# Designing a nanobody against ribonuclease VapC3

Target, ribonuclease VapC3 from Methanocaldococcus: MDAVIDTSVIIEIFRGNKDTLYQICDYNCKITSITVFELYCGNLKENEMIMIDSLPKLNFDDKSSKIAGNIFKKLKKEGKIPSVKDLLIASIFY

Starting nanobody, numbered sequentially along the chain: DVQLQESGGGLVQAGGSLRLSCAASGSLSDQFVVGWWRQAPGKEREFVARIINFSRTQLADSVKGRFTISIDSAENTLALQMNRLKPEDTAVYYCFAVFTDTYWGQGTQVTVSS

Every structure and every gain, loss or tie in binding described here is computed rather than measured.

## Round 1

Could you tell me whether mutating the binder's Asp30 to Phe, Ser55 to Tyr and Gln58 to Asn improves its affinity?

Prediction: No, modelled affinity drops, and the starting design remains the baseline.

In CDR1, Asp30 forms a salt bridge with target Lys18 and a hydrogen bond with Tyr22, neither possible for a phenylalanine side chain. In CDR2, Ser55 grazes target Cys25, and Gln58 hydrogen-bonds to the backbone of target Ser54. The mutant has no reliable pose, so its contacts are unknown and no single mutation can be blamed.

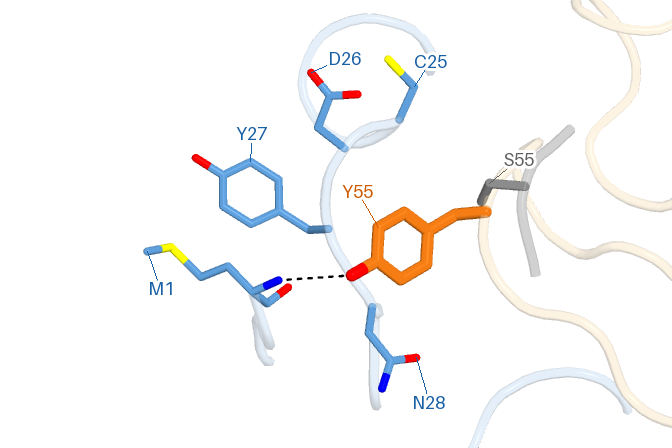
Ser55 to Tyr near target Cys25, Asp26, Tyr27 and Asn28, with the old side chain gray, the new one orange and target residues blue. Dashes in these pictures mark polar contacts in a single prediction; the description keeps to bonds found in a majority of the models.

## Round 2

Does binding survive Phe32 to Glu intact?

Prediction: No, computed binding weakens greatly, and the baseline stands.

The binder's Phe32, in CDR1, rests against target Ile13, Leu21, Met51 and Leu55, a hydrophobic patch built mostly from helices. The glutamate mutant cannot be placed with confidence. A likely reason is that burying a charge among these side chains costs its favorable contact with water and offers nothing in return.

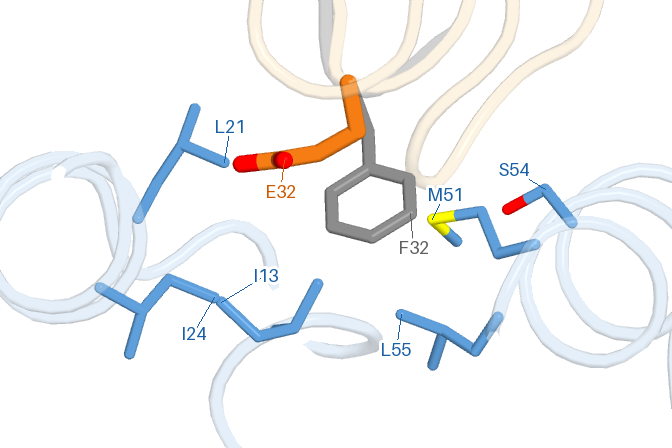
Phe32 to Glu, laid onto the earlier pose, among target Ile13, Leu21, Met51 and Leu55.

## Round 3

Can you say whether Ser55 to Arg with Arg56 to Lys raises binding?

Prediction: It does. Expected binding improves, and this mutant becomes the baseline.

Where the binder's Ser55 only brushed target Cys25, arginine lies along the loop residues Asp26 and Tyr27 and hydrogen-bonds to the Asp26 backbone and to Asn28. Its long chain and polar tip suit both jobs. Lys56 only skims target Asn28 and Pro56, whereas Arg56 packed against that proline. The contacts point to Arg55, though neither mutation is tested alone.

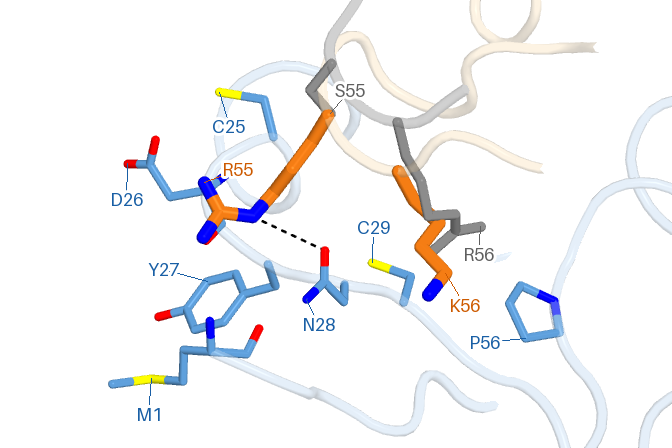
Ser55 to Arg and Arg56 to Lys beside target Asp26, Tyr27, Asn28 and Pro56.

## Round 4

What is the verdict on Phe32 to Gly with Asp101 to Asn: tighter, looser or the same binding?

Prediction: Much looser in the model, so neither mutation is kept.

Without a side chain, binder position 32 retains only a faint touch on target Leu21. Position 101, in CDR3, grazes target Asn47 either way. Some packing appears elsewhere, but the binder's Asn53 and Arg55 lose hydrogen bonds to the target backbone. The vacated hydrophobic patch is the likeliest cause.

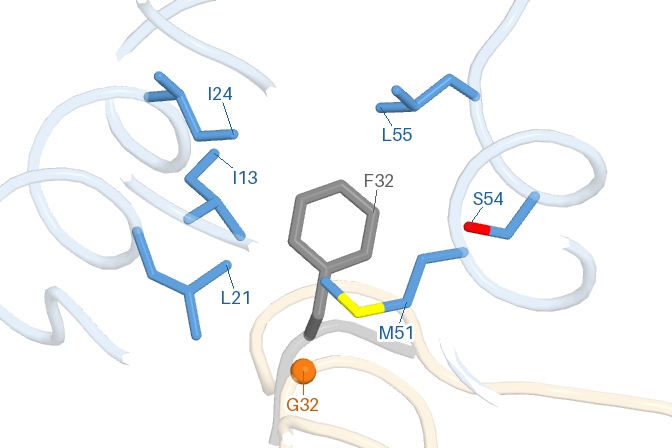
Phe32 to Gly facing target Ile13, Leu21, Met51 and Leu55.

## Round 5

Does Ile52 to Val strengthen or weaken the complex?

Prediction: It does neither. Computed binding is about level, and the baseline keeps Ile52.

Both side chains pack against target Ser54 from CDR2, suggesting that isoleucine's extra carbon is dispensable. The binder's Thr102 gains contact with target Glu46, while Asp30 and Asn53 lose hydrogen bonds and Arg55 leaves target Tyr27, with no clear net effect.

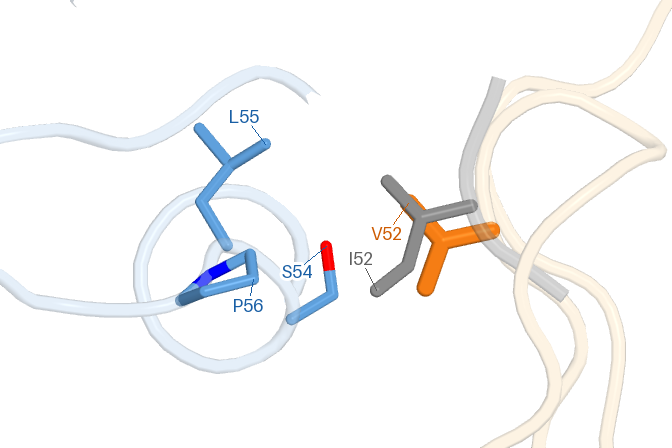
Ile52 to Val next to target Ser54, Leu55 and Pro56.

## Round 6

Do Phe32 to Ile, Val98 to Gly and Asp101 to Glu make this nanobody a weaker binder?

Prediction: Yes, it is expected to be weaker, and the baseline holds.

The binder adopts a different pose, with Ile32 against target Lys18 and Tyr22 instead of the hydrophobic patch. Val98, in CDR3, had packed against target Asn47 and Ile50, but neither Gly98 nor Glu101 keeps a stable contact. Shrinking two nonpolar side chains together plausibly undermines the original fit.

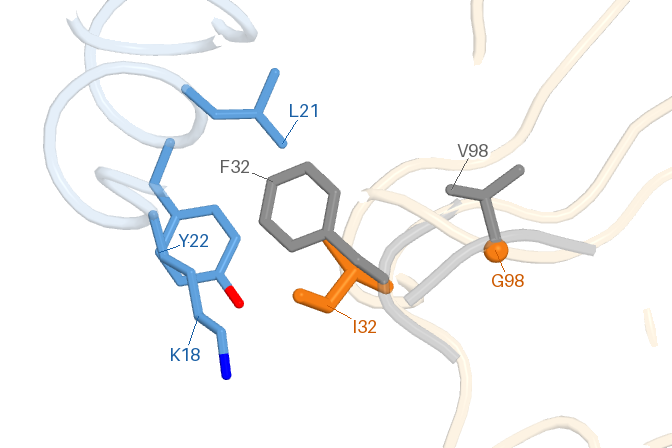
Phe32 to Ile and Val98 to Gly, with the old binder laid onto the new pose, near target Lys18, Leu21 and Tyr22.

## Round 7

Could you tell me whether Phe32 to Met, Asn53 to Tyr and Val98 to Ala improve affinity?

Prediction: No, predicted affinity falls sharply, and all three are discarded.

The pose changes again. Met32 has no lasting hold on the target, and Ala98 only skims target Glu46, Asn47 and Ile50. The binder's Asn53 had hydrogen-bonded to the target Ile24 backbone, whereas Tyr53 settles on Ile13, Leu21 and Met51, where Phe32 used to sit. Putting a ring on that patch from another position is apparently not enough.

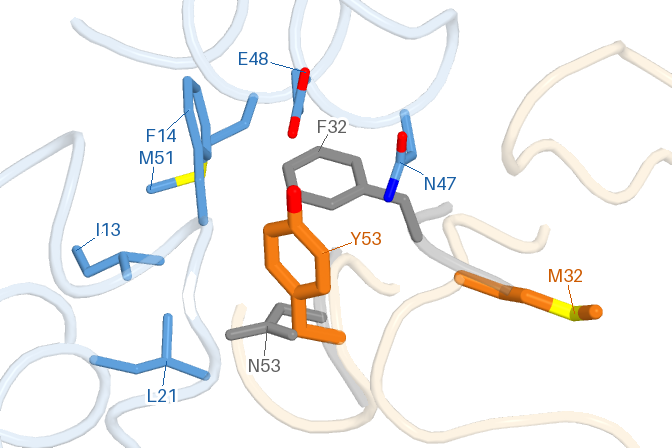
Asn53 to Tyr and Phe32 to Met, with the old binder laid onto the new pose, near target Ile13, Leu21 and Met51.

## Round 8

Does binding come through Asp30 to Gly, Ile52 to Ser and Arg55 to Val intact?

Prediction: No, modelled binding weakens, leaving the baseline unchanged.

Gly30 gives up the salt bridge to target Lys18 and the hydrogen bond to Tyr22. Short, nonpolar Val55 merely brushes target Cys25, losing arginine's hold on Asp26, Tyr27 and Asn28. Ser52 still meets target Ser54 and adds a hydrogen bond to its backbone, but the losses seem to outweigh this.

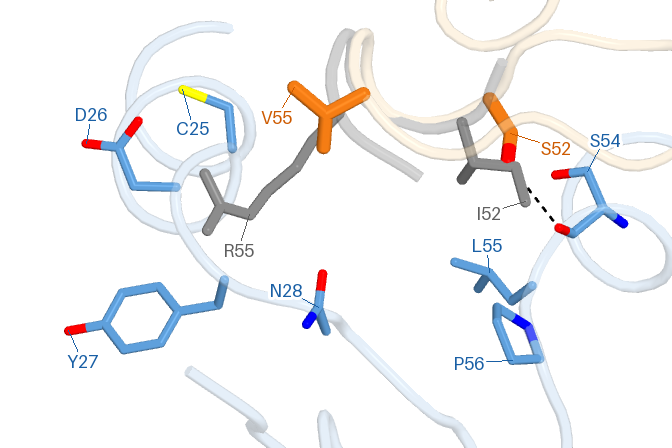
Arg55 to Val and Ile52 to Ser beside target Cys25, Asp26, Tyr27, Asn28 and Ser54.

## Round 9

Can you say whether Phe32 to Thr with Ile52 to Thr raises binding?

Prediction: It doesn't. It lowers computed binding greatly, and the pair is dropped.

No trustworthy pose emerges. Threonine is smaller and more polar than either residue it replaces, so it probably covers the target patch under Phe32 poorly and may also alter the packing against target Ser54. The two effects cannot be separated.

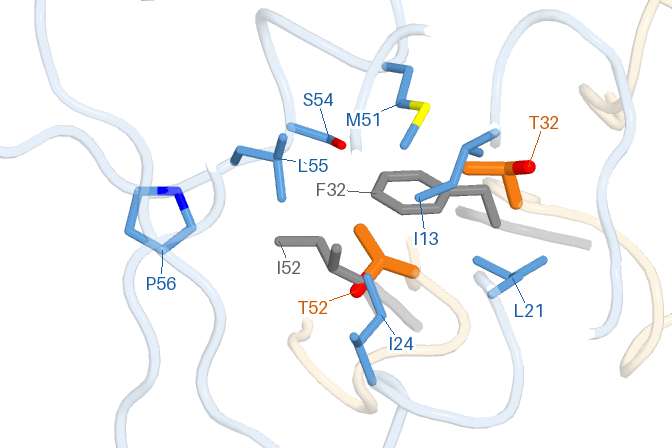
Phe32 to Thr and Ile52 to Thr near target Ile13, Leu21, Met51, Ser54 and Leu55.

## Round 10

What is the verdict on Asn53 to Leu: tighter, looser or the same?

Prediction: Tighter in the model, and Leu53 joins the baseline.

In CDR2, Asn53 packs against target Ile24 and Cys25 and hydrogen-bonds to the Ile24 backbone. Leucine forfeits that bond, keeps the packing and also reaches Cys29 on a target strand. These side chains are largely nonpolar, so covering them is probably worth more than a hydrogen bond that water could also supply.

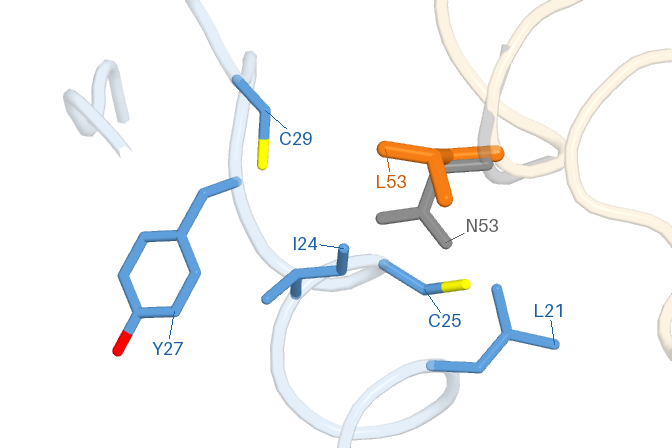
Asn53 to Leu against target Ile24, Cys25 and Cys29.

## Round 11

Does Phe32 to Trp strengthen or weaken the complex?

Prediction: It weakens the modelled complex greatly, so Phe32 stays.

Tryptophan keeps phenylalanine's partners, adds target Ile24 and hydrogen-bonds to target Ser54. Elsewhere, the binder's Leu53 trades target Cys29 for Leu21, Val98 gains Met51, and Arg55 slips off Tyr27. These contacts do not explain so large a drop, though the bigger ring may strain the fit.

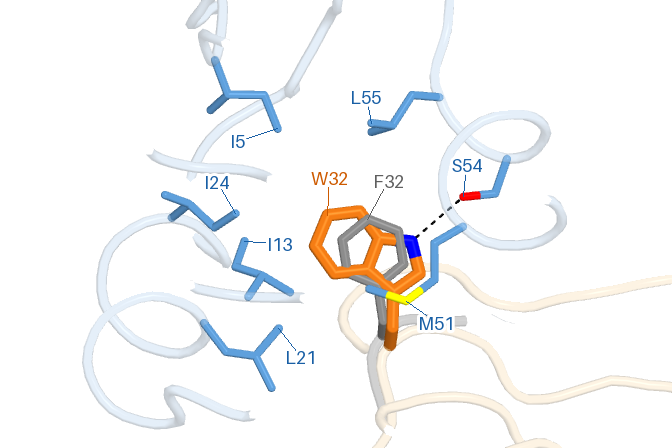
Phe32 to Trp among target Ile13, Leu21, Ile24, Met51, Ser54 and Leu55.

## Round 12

Does Ile52 to Asp make this nanobody a weaker binder?

Prediction: Yes, it is expected to be far weaker, and the baseline is retained.

Aspartate loses isoleucine's packing against target Ser54 and finds no steady partner. The binder's Leu53 shifts from target Ile24 and Cys25 to Leu21, and Asp30 loses its hydrogen bond to Tyr22. Despite some new packing by the binder's Phe54 and Phe99, a charge here seems to unsettle CDR2.

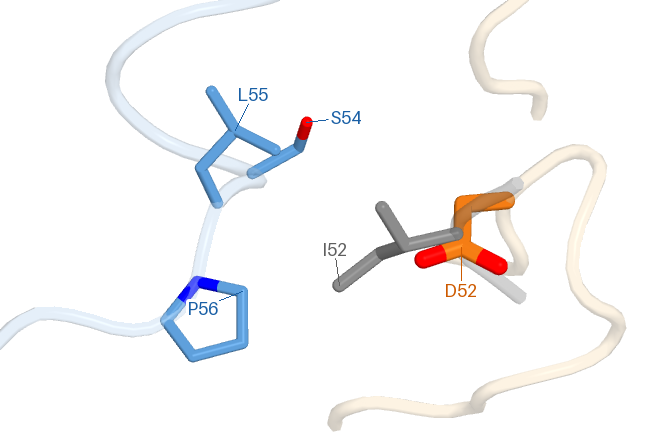
Ile52 to Asp beside target Ser54, Leu55 and Pro56.

## Round 13

Could you tell me whether Gln31 to Leu, Ile52 to Val and Lys56 to Asn improve affinity?

Prediction: Yes, computed affinity improves, and all three enter the baseline.

In CDR1, Gln31 had no stable contact, while leucine lightly touches target Leu21. Val52 preserves the packing against target Ser54, Asn56 has less contact with target Pro56 than lysine did, and the binder's Val98 gains target Met51. Extra nonpolar contact may help, but these small shifts do not clearly explain the gain. Val52 alone was neutral earlier, which hints at the other two.

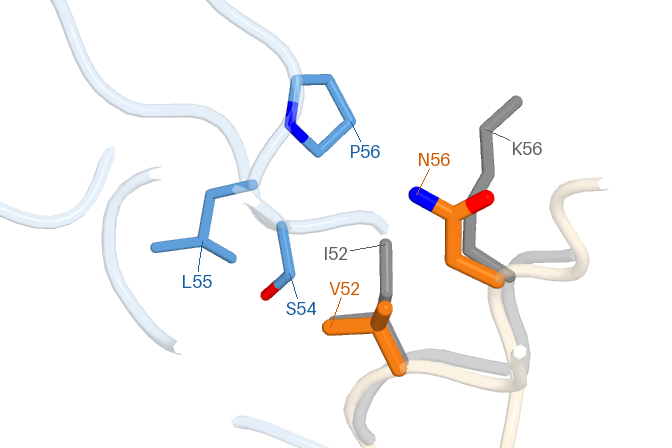
Ile52 to Val and Lys56 to Asn near target Ser54, Leu55 and Pro56.

## Round 14

Does binding survive Arg50 to Lys and Phe99 to Tyr intact?

Prediction: No, expected binding weakens, and neither is carried forward.

Arg50, in CDR2, packs against target Ser54, which lysine only grazes. In CDR3, Tyr99 keeps phenylalanine's packing on target Ile13, Gly16 and Leu21 and its backbone hydrogen bond to Asn47, and adds a bond to the Ile13 backbone. However, the binder's Phe32 loses target Leu21 and Val98 loses Met51. Poorer packing may outweigh the new bond, and either mutation could be responsible.

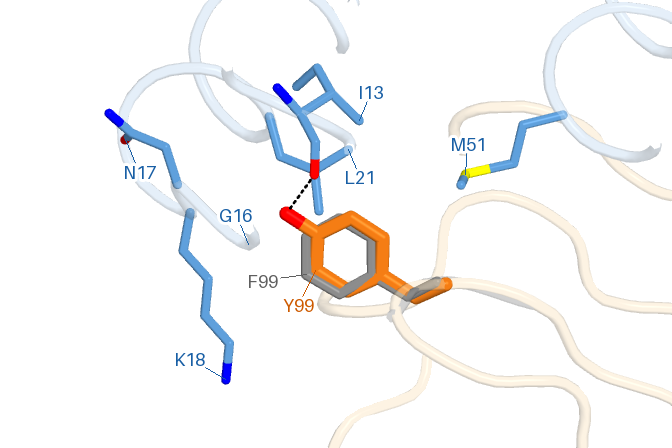
Phe99 to Tyr beside target Ile13, Gly16 and Leu21.

## Round 15

Can you say whether Asp101 to Glu raises binding?

Prediction: It doesn't. Modelled binding is essentially flat, and Asp101 remains.

Either acid makes only glancing contact with target Asn47. Lengthening this binder side chain keeps its charge and reaches no new partner, as fits a position at the rim of the interface.

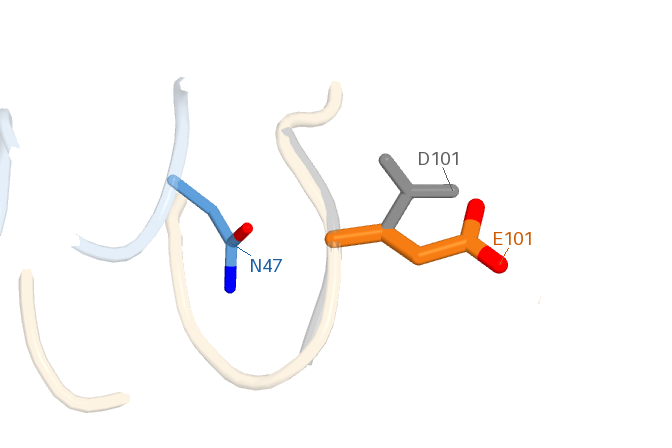
Asp101 to Glu near target Asn47.

## Round 16

What is the verdict on Leu53 to Asn with Arg55 to Ser: tighter, looser or the same?

Prediction: Looser by computation, so the baseline keeps Leu53 and Arg55.

Both binder positions revert to their starting residues. Asn53 hydrogen-bonds to the backbone of target Ile24 and Tyr27 but loses packing on Cys25 and Cys29. Ser55 bonds to the Tyr27 backbone, giving up arginine's packing along Cys25 to Tyr27 and its bonds to Cys25 and Asn28. The binder's Asn56 picks up Asn28, yet the new hydrogen bonds apparently cannot replace the lost packing.

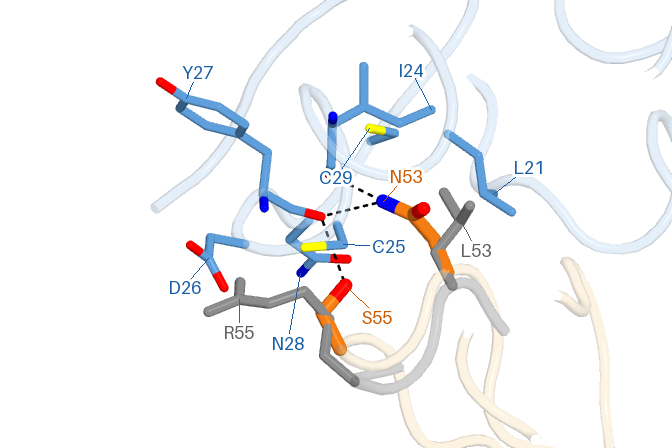
Leu53 to Asn and Arg55 to Ser along target Ile24 to Cys29.

## Round 17

Does Phe32 to Tyr with Val52 to Tyr strengthen or weaken the complex?

Prediction: It greatly weakens the predicted complex, and the baseline stands.

The mutant yields no dependable pose. Tyr32 would bring a hydroxyl into the target's hydrophobic patch, and Tyr52 would put a large ring where valine meets target Ser54. Either could disrupt the fit.

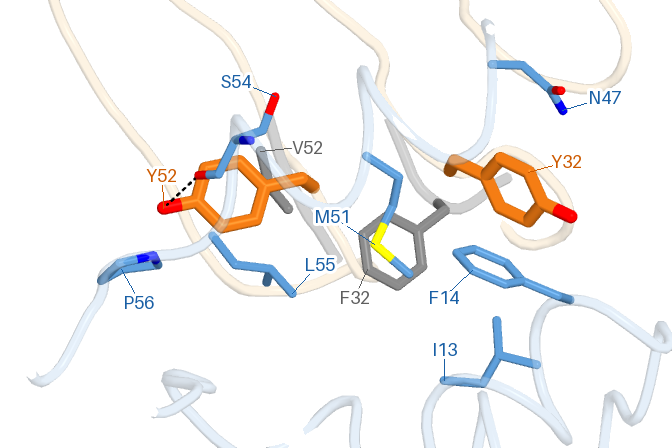
Phe32 to Tyr and Val52 to Tyr near target Ile13, Met51, Ser54 and Leu55.

## The best design and what VapC3 wants

The best design comes from round 13 and carries Gln31 to Leu, Ile52 to Val, Asn53 to Leu, Ser55 to Arg and Arg56 to Asn. It has a confidently modelled interface and is predicted to bind far better than the starting nanobody.

Final sequence: DVQLQESGGGLVQAGGSLRLSCAASGSLSDLFVVGWWRQAPGKEREFVARIVLFRNTQLADSVKGRFTISIDSAENTLALQMNRLKPEDTAVYYCFAVFTDTYWGQGTQVTVSS

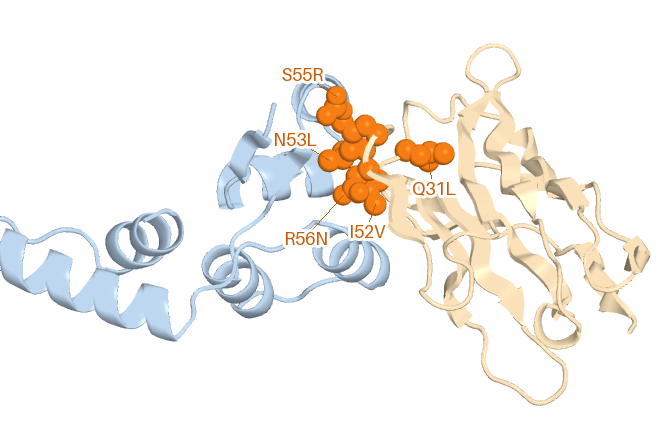
The final complex, with the target pale blue, the binder pale orange and side chains that differ from the start as orange spheres.

The predictions favor a hydrophobic center, with binder Phe32 on target Ile13, Leu21, Met51 and Leu55. Every design that replaces it fares worse, including the lone glutamate and tryptophan mutations. Binder Val98 and Phe99 extend this nonpolar contact, though they are only varied alongside other positions.

In CDR2, the predictions favor leucine at 53 against target Ile24, Cys25 and Cys29, and isoleucine or valine at 52 against target Ser54. Arginine at 55 appears to suit the stretch from target Cys25 to Asn28, offering both reach and hydrogen bonds. Binder Asp30, paired with target Lys18, and Arg50, against target Ser54, look worth keeping on less direct evidence, while position 101 accepts either acid.

The predictions argue against an acid at binder position 32 or 52, against resizing the ring at 32, and against trading nonpolar packing for extra hydrogen bonds.